The starting design is a 68-residue minibinder that lays two of its helices against a mostly helical face of an LPP20-like lipoprotein domain-containing protein from Bacteroidota. All the structures and binding outcomes described here come from computation, and none has been measured.

Target sequence: MKKLIILILITLPIFSYSQNASVSKKSWVNNPPTSKDKLYAVGIGTSASADIAERKAHLNASAKLAELVEPAVESVTSRIDSIVRGNKVLIEKNQVIRKTVIANLNNVQTIDVDKIESNGTYTAYVLVSMPKREITQNVVEQINKDKELYRAVSKSKEYKKMLKETK

Starting binder sequence: MSLRKEVKIQLIKEAWKESPDKSPEVVRRADEAVEKYVGSLSQEQLDALLDAAAEGPTAFLEAVEKMR

Predicted complex (target, then binder):
């Protein structure tokens, strides 16, 4: 009895792997790239139309990328928290910049696409990216538009590091 | 409102600009529905509407009617 139970447990994972054979052959579908310089996301879409499936996948990928952008913008804007600390107006301005940058990011690049057809249904996979440098560029631009905030941060080491990152 | 929701709403608006379904009246009604109804929806409801918006403004309006 115990030997039969062990054999059944061993075979279940093998069977599960074969059930995934209809998924895309592209390695990035299950293992999206990671990078110090870019954010990546993978989207999926299904439709009877290959073009609509790809549009669904691109929109899905873009939405997932946006979920990564929010903490990335928070990370960049938090770099001046110590400089604005103790000044309620500057803290509020920094938080407004955070929201403004997130709302205005739209440079989503399509890196790769794969489509699979089965029984008249297309499944599309889309890999998208956005350069992290663009986030820092937008934060710097918003700081530069606000005279009071710019005056407070422009001589700091951290602001100068941000400028170097935008090159 | 969540910034993820705001981006999804913008993606919905962009989706039918590229759609071959070009009736100006349908597009106007779809844009109006976005302004009136979409802000209170859950992330799951927005994902369903985004999927429908990829097919076009008519499919989007049908999905909105099913949620109301």

On the binder's first helix, Leu3 rests against the target's Glu70 and Ile102, Arg4 forms a salt bridge with Glu67, Val7 touches Ala66, and Lys8 touches Ala63. Binder Leu11 covers the target's Leu59, Ser62 and Ala63, with Ala15 also meeting Leu59.

From the binder's third helix, Leu50 reaches that same Leu59. Binder Ala54 sits against the target's Arg55 and Lys56 and makes a backbone hydrogen bond to Arg55. Binder Asp51 and Glu55 both form salt bridges with Lys56, and Glu55 also lies against the target's Ile52. Every substitution below is in the binder, and each step is judged against the current lead, the best design up to that point.

Step 1. What happens when the starting design takes A15V, L50R and E55D?

Result: The combination is computed to be strongly unfavorable, and the variant has no reliable pose. In the lead, binder Ala15 and Leu50 flank the target's Leu59. Valine adds a branch on one side of this nonpolar residue and arginine a charge on the other, while aspartate shortens the acid that reaches target Lys56. Any of these could be responsible.

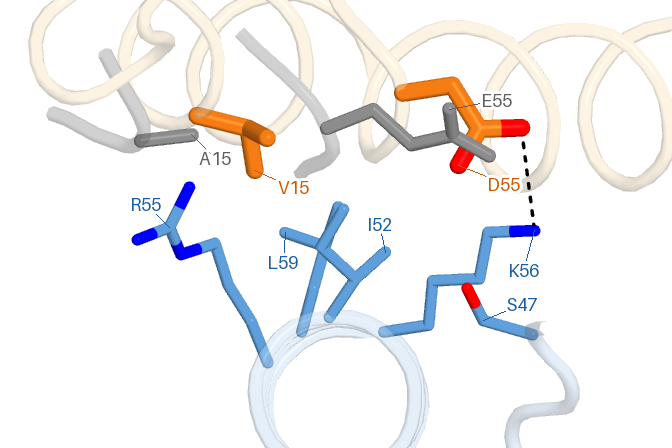
E55D and A15V near target Ile52, Arg55, Lys56 and Leu59, with old side chains in gray, new ones in orange and target residues in blue. Dashes in these pictures mark polar contacts in a single prediction; the text counts only contacts that most of the models share.

Step 2. How does the design respond to R4Q with A15E?

Result: This pair is computed to be unfavorable. Binder Gln4 still touches the target's Glu67, but a neutral amide cannot keep the salt bridge. Binder Glu15 gains a salt bridge with target Arg55 and stays against Leu59. The exchange of ion pairs does not pay, perhaps because it puts a charge beside a nonpolar side chain, though the two effects cannot be separated.

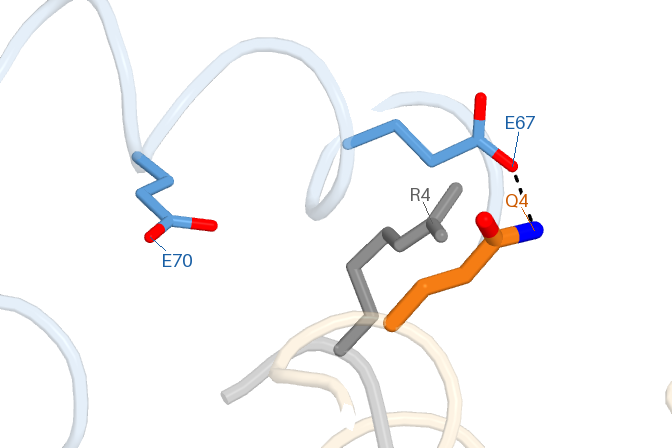
R4Q beside target Glu67 and Glu70.

Step 3. What does L50F do by itself?

Result: The model computes an unfavorable change. Binder Phe50 keeps the contact with target Leu59 and extends to Ala63, but binder Leu11 loses its packing on Leu59, and Asp51 its packing on target Lys56. The larger ring probably crowds its neighbors, gaining a contact at their expense. The starting design remains the lead.

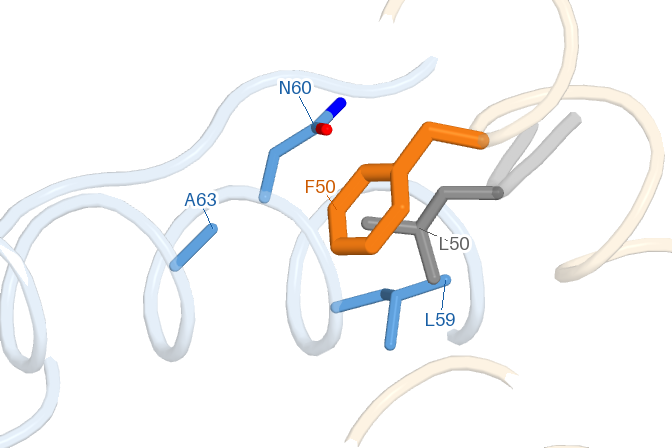
L50F with target Leu59, Asn60 and Ala63.

Step 4. How do L11V, A15P and E55M fare together?

Result: They are computed to be very unfavorable, leaving the binder's placement uncertain. Valine has less reach than binder Leu11, which spans target Leu59, Ser62 and Ala63. Proline at 15 may distort the first helix, and methionine at 55 cannot form the salt bridge with target Lys56. All are plausible costs, but none is tested alone.

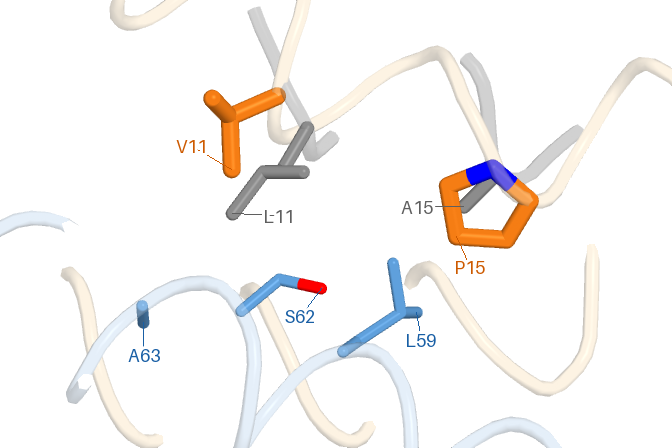
L11V and A15P, overlaid on the earlier design's pose, near target Leu59, Ser62 and Ala63.

Step 5. What follows from L11I, L50Q and D51F?

Result: The computed effect is strongly unfavorable, with no dependable model of the complex. Both binder leucines that cover target Leu59 are replaced, one by a side chain that branches nearer the backbone and the other by a polar amide. Phenylalanine at 51 also removes an acidic partner of target Lys56. Both the nonpolar packing and the charge pairing may suffer.

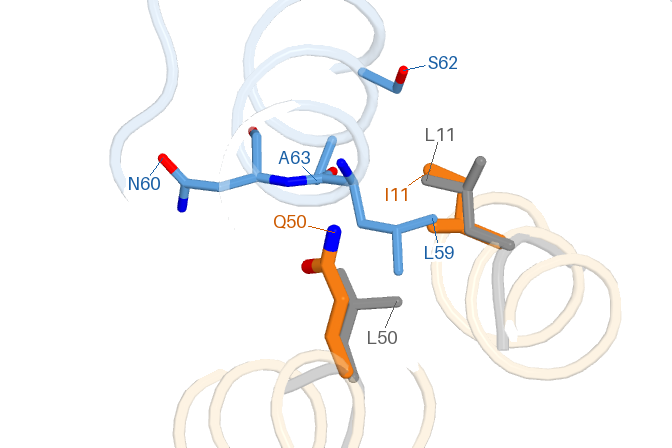
L11I and L50Q, superimposed on the earlier design's pose, with target Leu59, Asn60, Ser62 and Ala63.

Step 6. What is the effect of A54L alone?

Result: This single substitution is computed to be highly unfavorable, and no convincing pose emerges. Binder Ala54 lies close enough to the target to make a backbone hydrogen bond with Arg55 while touching Lys56. Such a close approach likely leaves too little room for a projecting leucine side chain.

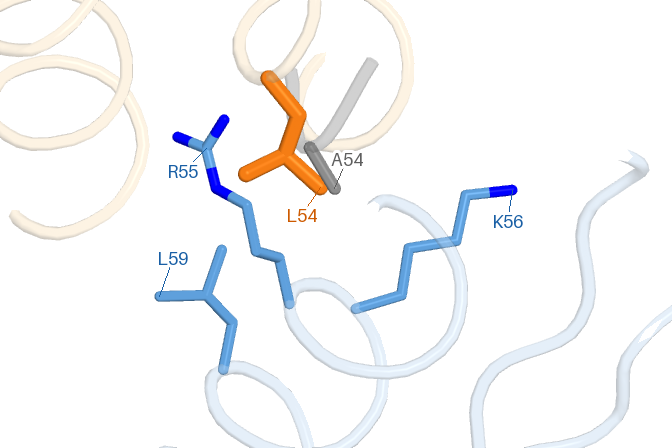
A54L next to target Arg55, Lys56 and Leu59.

Step 7. Where does L11I with L50E leave the design?

Result: The pair is computed to be strongly unfavorable, and the model cannot place the binder with confidence. Glutamate brings a charge to where binder Leu50 meets target Leu59, and burying a charge against hydrocarbon is generally costly. Isoleucine may also fit poorly in the space binder Leu11 fills. As in step 5, both leucines change, so the blame stays shared.

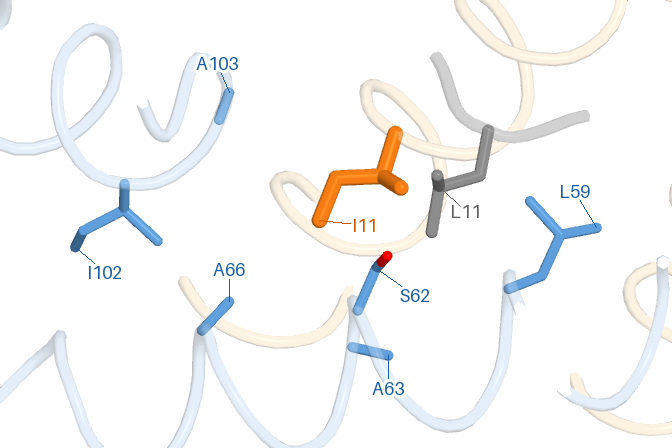
L11I among target Leu59, Ser62, Ala63 and Ala66.

Step 8. How does A54P compare with the current lead?

Result: It is computed to be favorable and is carried forward. Binder Pro54 gives up alanine's backbone hydrogen bond to target Arg55, but keeps touching Lys56 and now meets Leu59. Nearby, binder Asp51 gains a backbone hydrogen bond to Lys56, and Glu55 a hydrogen bond to target Ser47. Proline's compact ring stays close to its own backbone, which may let it fit where leucine does not.

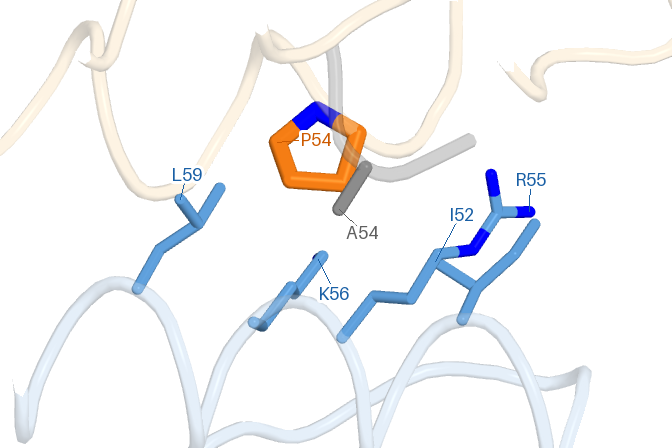
A54P with target Ile52, Arg55, Lys56 and Leu59.

Step 9. What do S2L, L50A and E55Q do to the Pro54 design?

Result: Together they are computed to be very unfavorable, and the pose becomes unreliable. In the lead, binder Ser2 has no lasting contact with the target, and Leu50 only grazes Leu59 and Ala63. Binder Glu55 is more involved, engaging target Ser47, Ile52 and Lys56. Losing its charge is a reasonable suspect, though shrinking Leu50 could also loosen the binder's own packing.

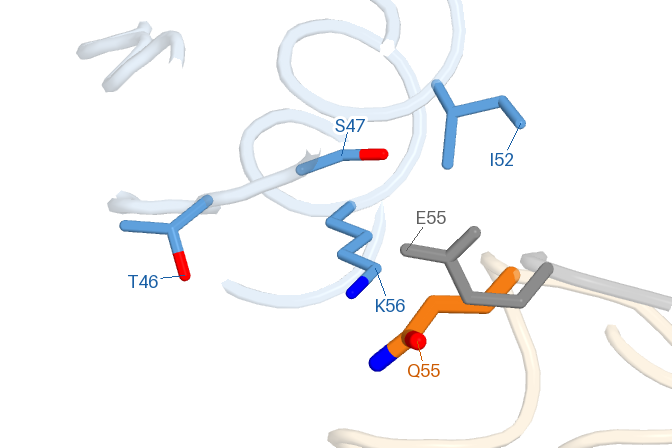
E55Q, laid over the earlier design's pose, near target Ser47, Ile52 and Lys56.

Step 10. What comes of pairing L3Y with K8R?

Result: The computed outcome is favorable, and both substitutions join the lead. Binder Tyr3 keeps target Glu70 and Ile102, adds Ala66, and lets go of Arg98 and Lys99, which Leu3 touches in the Pro54 design. Binder Arg8 stays against target Ala63 and forms a salt bridge with Glu67, which also gains a hydrogen bond from binder Gln43. Arginine's long reach and broad charged tip seem suited to this acid, but Tyr3 may contribute too.

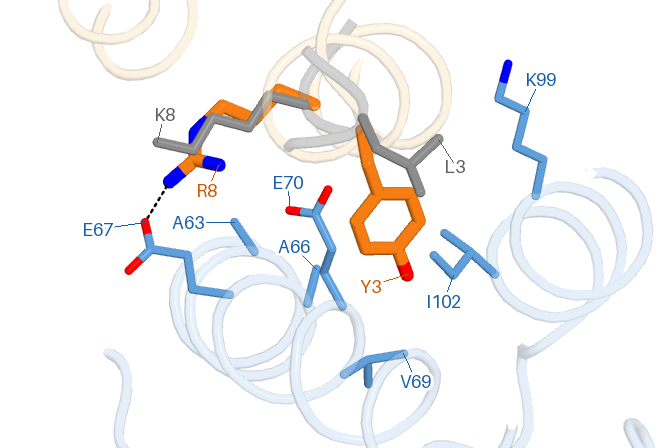
L3Y and K8R facing target Ala63, Ala66, Glu67, Glu70 and Ile102.

Step 11. How does the current lead take A15L, L50Q and P54K?

Result: The set is computed to be strongly unfavorable, with no trustworthy pose. In the lead, binder Ala15 just brushes target Arg55 and Leu59, Leu50 contacts Leu59, and Pro54 meets Lys56 and Leu59. The variant adds bulk at 15, polarity at 50, and a long positive side chain at 54 beside the target's own positive residues. Crowding and repulsion are both possible explanations.

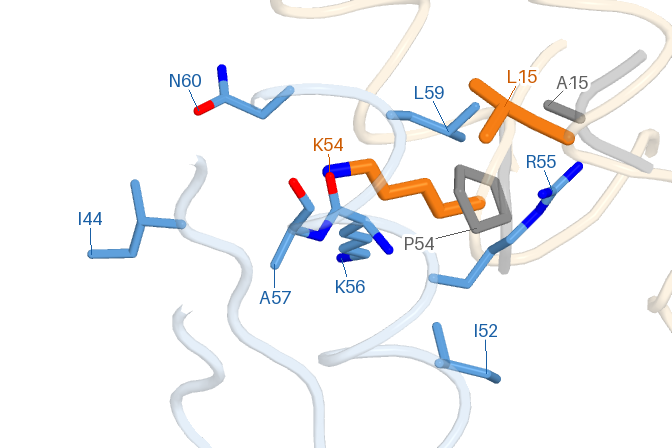
P54K and A15L, placed on the earlier design's pose, around target Arg55, Lys56 and Leu59.

Step 12. What is the outcome of L11Y with E55Q?

Result: The pair is computed to be unfavorable, and the binder adopts a different pose. Binder Tyr11 hydrogen-bonds to the backbone of target Arg55 and touches Arg55 and Leu59, but leaves Ser62 and Ala63. Binder Gln55 holds none of glutamate's contacts with target Ser47, Ile52 and Lys56. The new hydrogen bond apparently cannot make up for these losses.

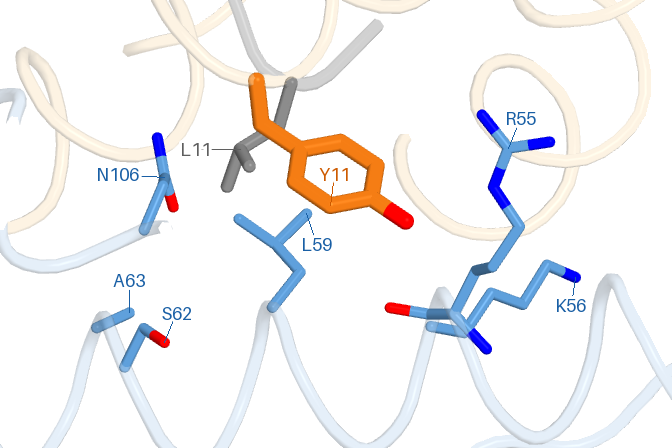
L11Y near target Arg55, Leu59, Ser62 and Ala63.

Step 13. What happens with R4Y and R8S?

Result: This change is computed to be highly unfavorable, and the pose shifts. In the lead, binder Arg4 only packs against target Glu67, while Arg8 supplies the salt bridge. Tyr4 touches Glu67 and Ala63, but the short Ser8 loses the bridge and hardly reaches Ala63. Removing both positive charges near Glu67 probably outweighs the ring's added packing.

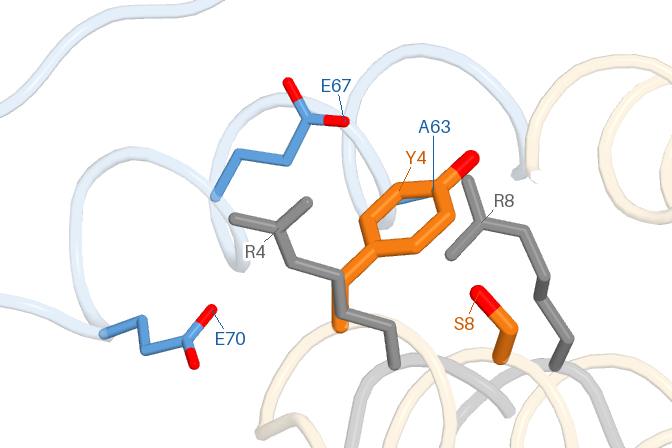
R4Y and R8S opposite target Ala63, Glu67 and Glu70.

Step 14. How do Y3N and R8L perform?

Result: They are computed to be strongly unfavorable, and no pose can be assigned with confidence. Asparagine offers a small polar group where binder Tyr3 covers target Ala66, Glu70 and Ile102. Leucine at 8 cannot pair with target Glu67. This agrees with step 13 on the likely value of that charge, although neither step isolates it.

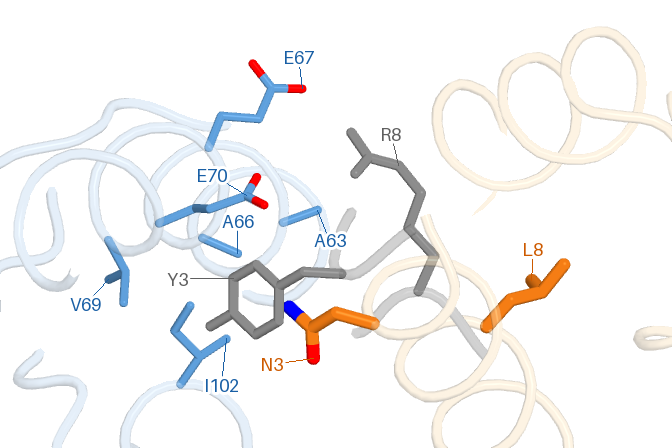
Y3N and R8L, mapped onto the earlier design's pose, with target Ala63, Ala66, Glu67, Glu70 and Ile102.

Step 15. What results from Y3V, R4Q and P54A?

Result: The combination is computed to be favorable and becomes the lead, in a shifted pose. Binder Val3 touches target Glu70, Lys99 and Ile102, and Val7 now reaches Ile102 as well. Binder Gln4 stays against target Glu67 while hydrogen-bonding to Glu70 and the backbone of Ala66. Binder Ala54 regains its backbone bond to target Arg55 but leaves Leu59. Binder Asp51 loses its backbone bond to Lys56, and Arg8 its packing on Ala63.

R4Q also appears in the unfavorable step 2, where it costs a salt bridge. Here Arg8 already provides one, which may free position 4 for hydrogen bonding. Because three residues change, this step does not show that alanine beats proline at 54.

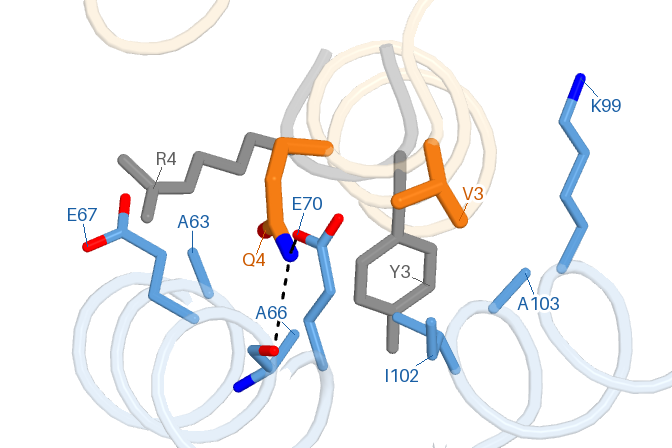
Y3V and R4Q against target Ala66, Glu67, Glu70, Lys99 and Ile102.

Step 16. What do Q10R and W16Y change?

Result: The model computes a favorable effect, and both are kept. Binder Arg10 reaches Asn104 in a target loop, whereas Gln10 makes no persistent contact. Neither tryptophan nor tyrosine at 16 steadily touches the target. Binder Ala15 gains a backbone hydrogen bond to target Arg55, while Asp51 loses its salt bridge with Lys56. The wider interface may help, but the contacts do not reveal whether Tyr16 plays a part.

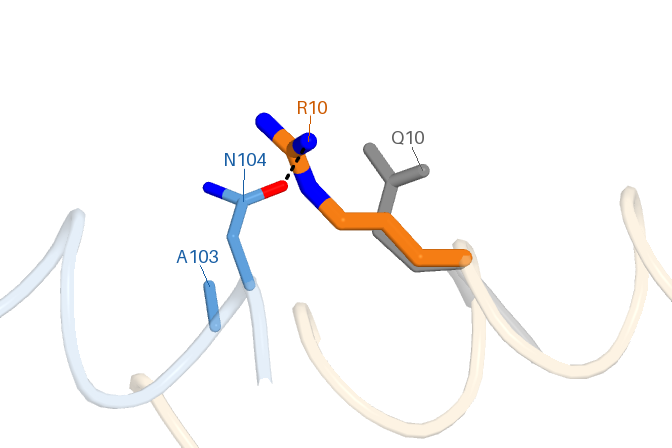
Q10R beside target Ala103 and Asn104.

Step 17. How does the current lead respond to S19W, L50P and E55K?

Result: These substitutions are computed to be strongly unfavorable. Binder Trp19 loses serine's faint contact with target Arg55. Pro50 still touches target Leu59 but may strain the third helix. Binder Lys55 keeps target Ile52 and loses Lys56, plausibly because like charges now repel. The salt bridge from binder Arg8 to Glu67 and the backbone bond from Ala15 to Arg55 also disappear.

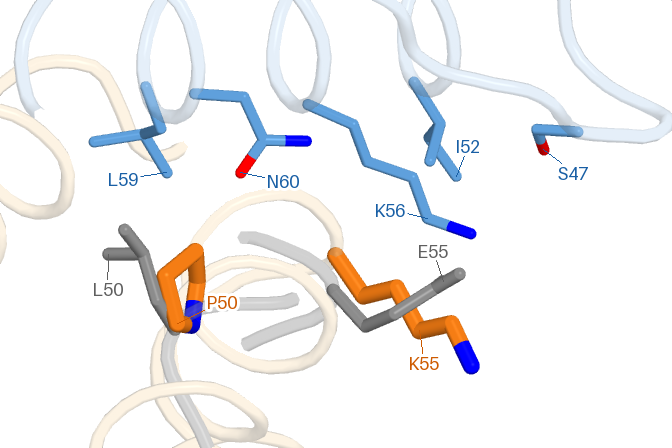
E55K and L50P near target Ile52, Lys56 and Leu59.

The best design overall comes from step 16. It differs from the start by L3V, R4Q, K8R, Q10R and W16Y, and is computed to be much more favorable, with a confidently predicted interface.

Final binder sequence: MSVQKEVRIRLIKEAYKESPDKSPEVVRRADEAVEKYVGSLSQEQLDALLDAAAEGPTAFLEAVEKMR

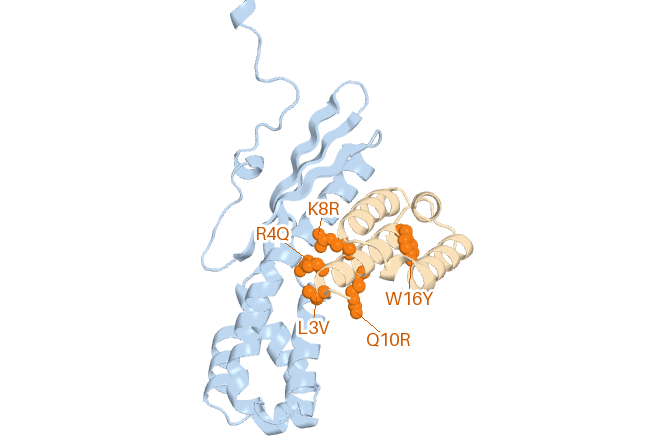
The whole final complex, with the target in pale blue, the binder in pale orange and side chains that differ from the start as orange spheres.

The predictions favor a nonpolar center, with binder Leu11, Ala15 and Leu50 gathered around the target's Leu59. Every variant that replaces one of them fares worse, though only L50F is tested alone. Further along the first helix's face, they favor nonpolar packing by binder Val3 and Val7 on target Ile102 and Ala103, with Arg10 extending to Asn104.

Around this center, the predictions favor matched polar partners: an acid at binder position 55 for target Lys56, with glutamate the only residue retained there, and a positive residue such as Arg8 for target Glu67, supported by Gln43. With that bridge in place, binder Gln4 can hydrogen-bond to target Ala66 and Glu70. Binder position 54 appears to need a compact residue, alanine or proline. The changes to avoid, on these predictions, are projecting bulk at 54, crowding or charge beside target Leu59, and leaving target Lys56 or Glu67 without an oppositely charged partner.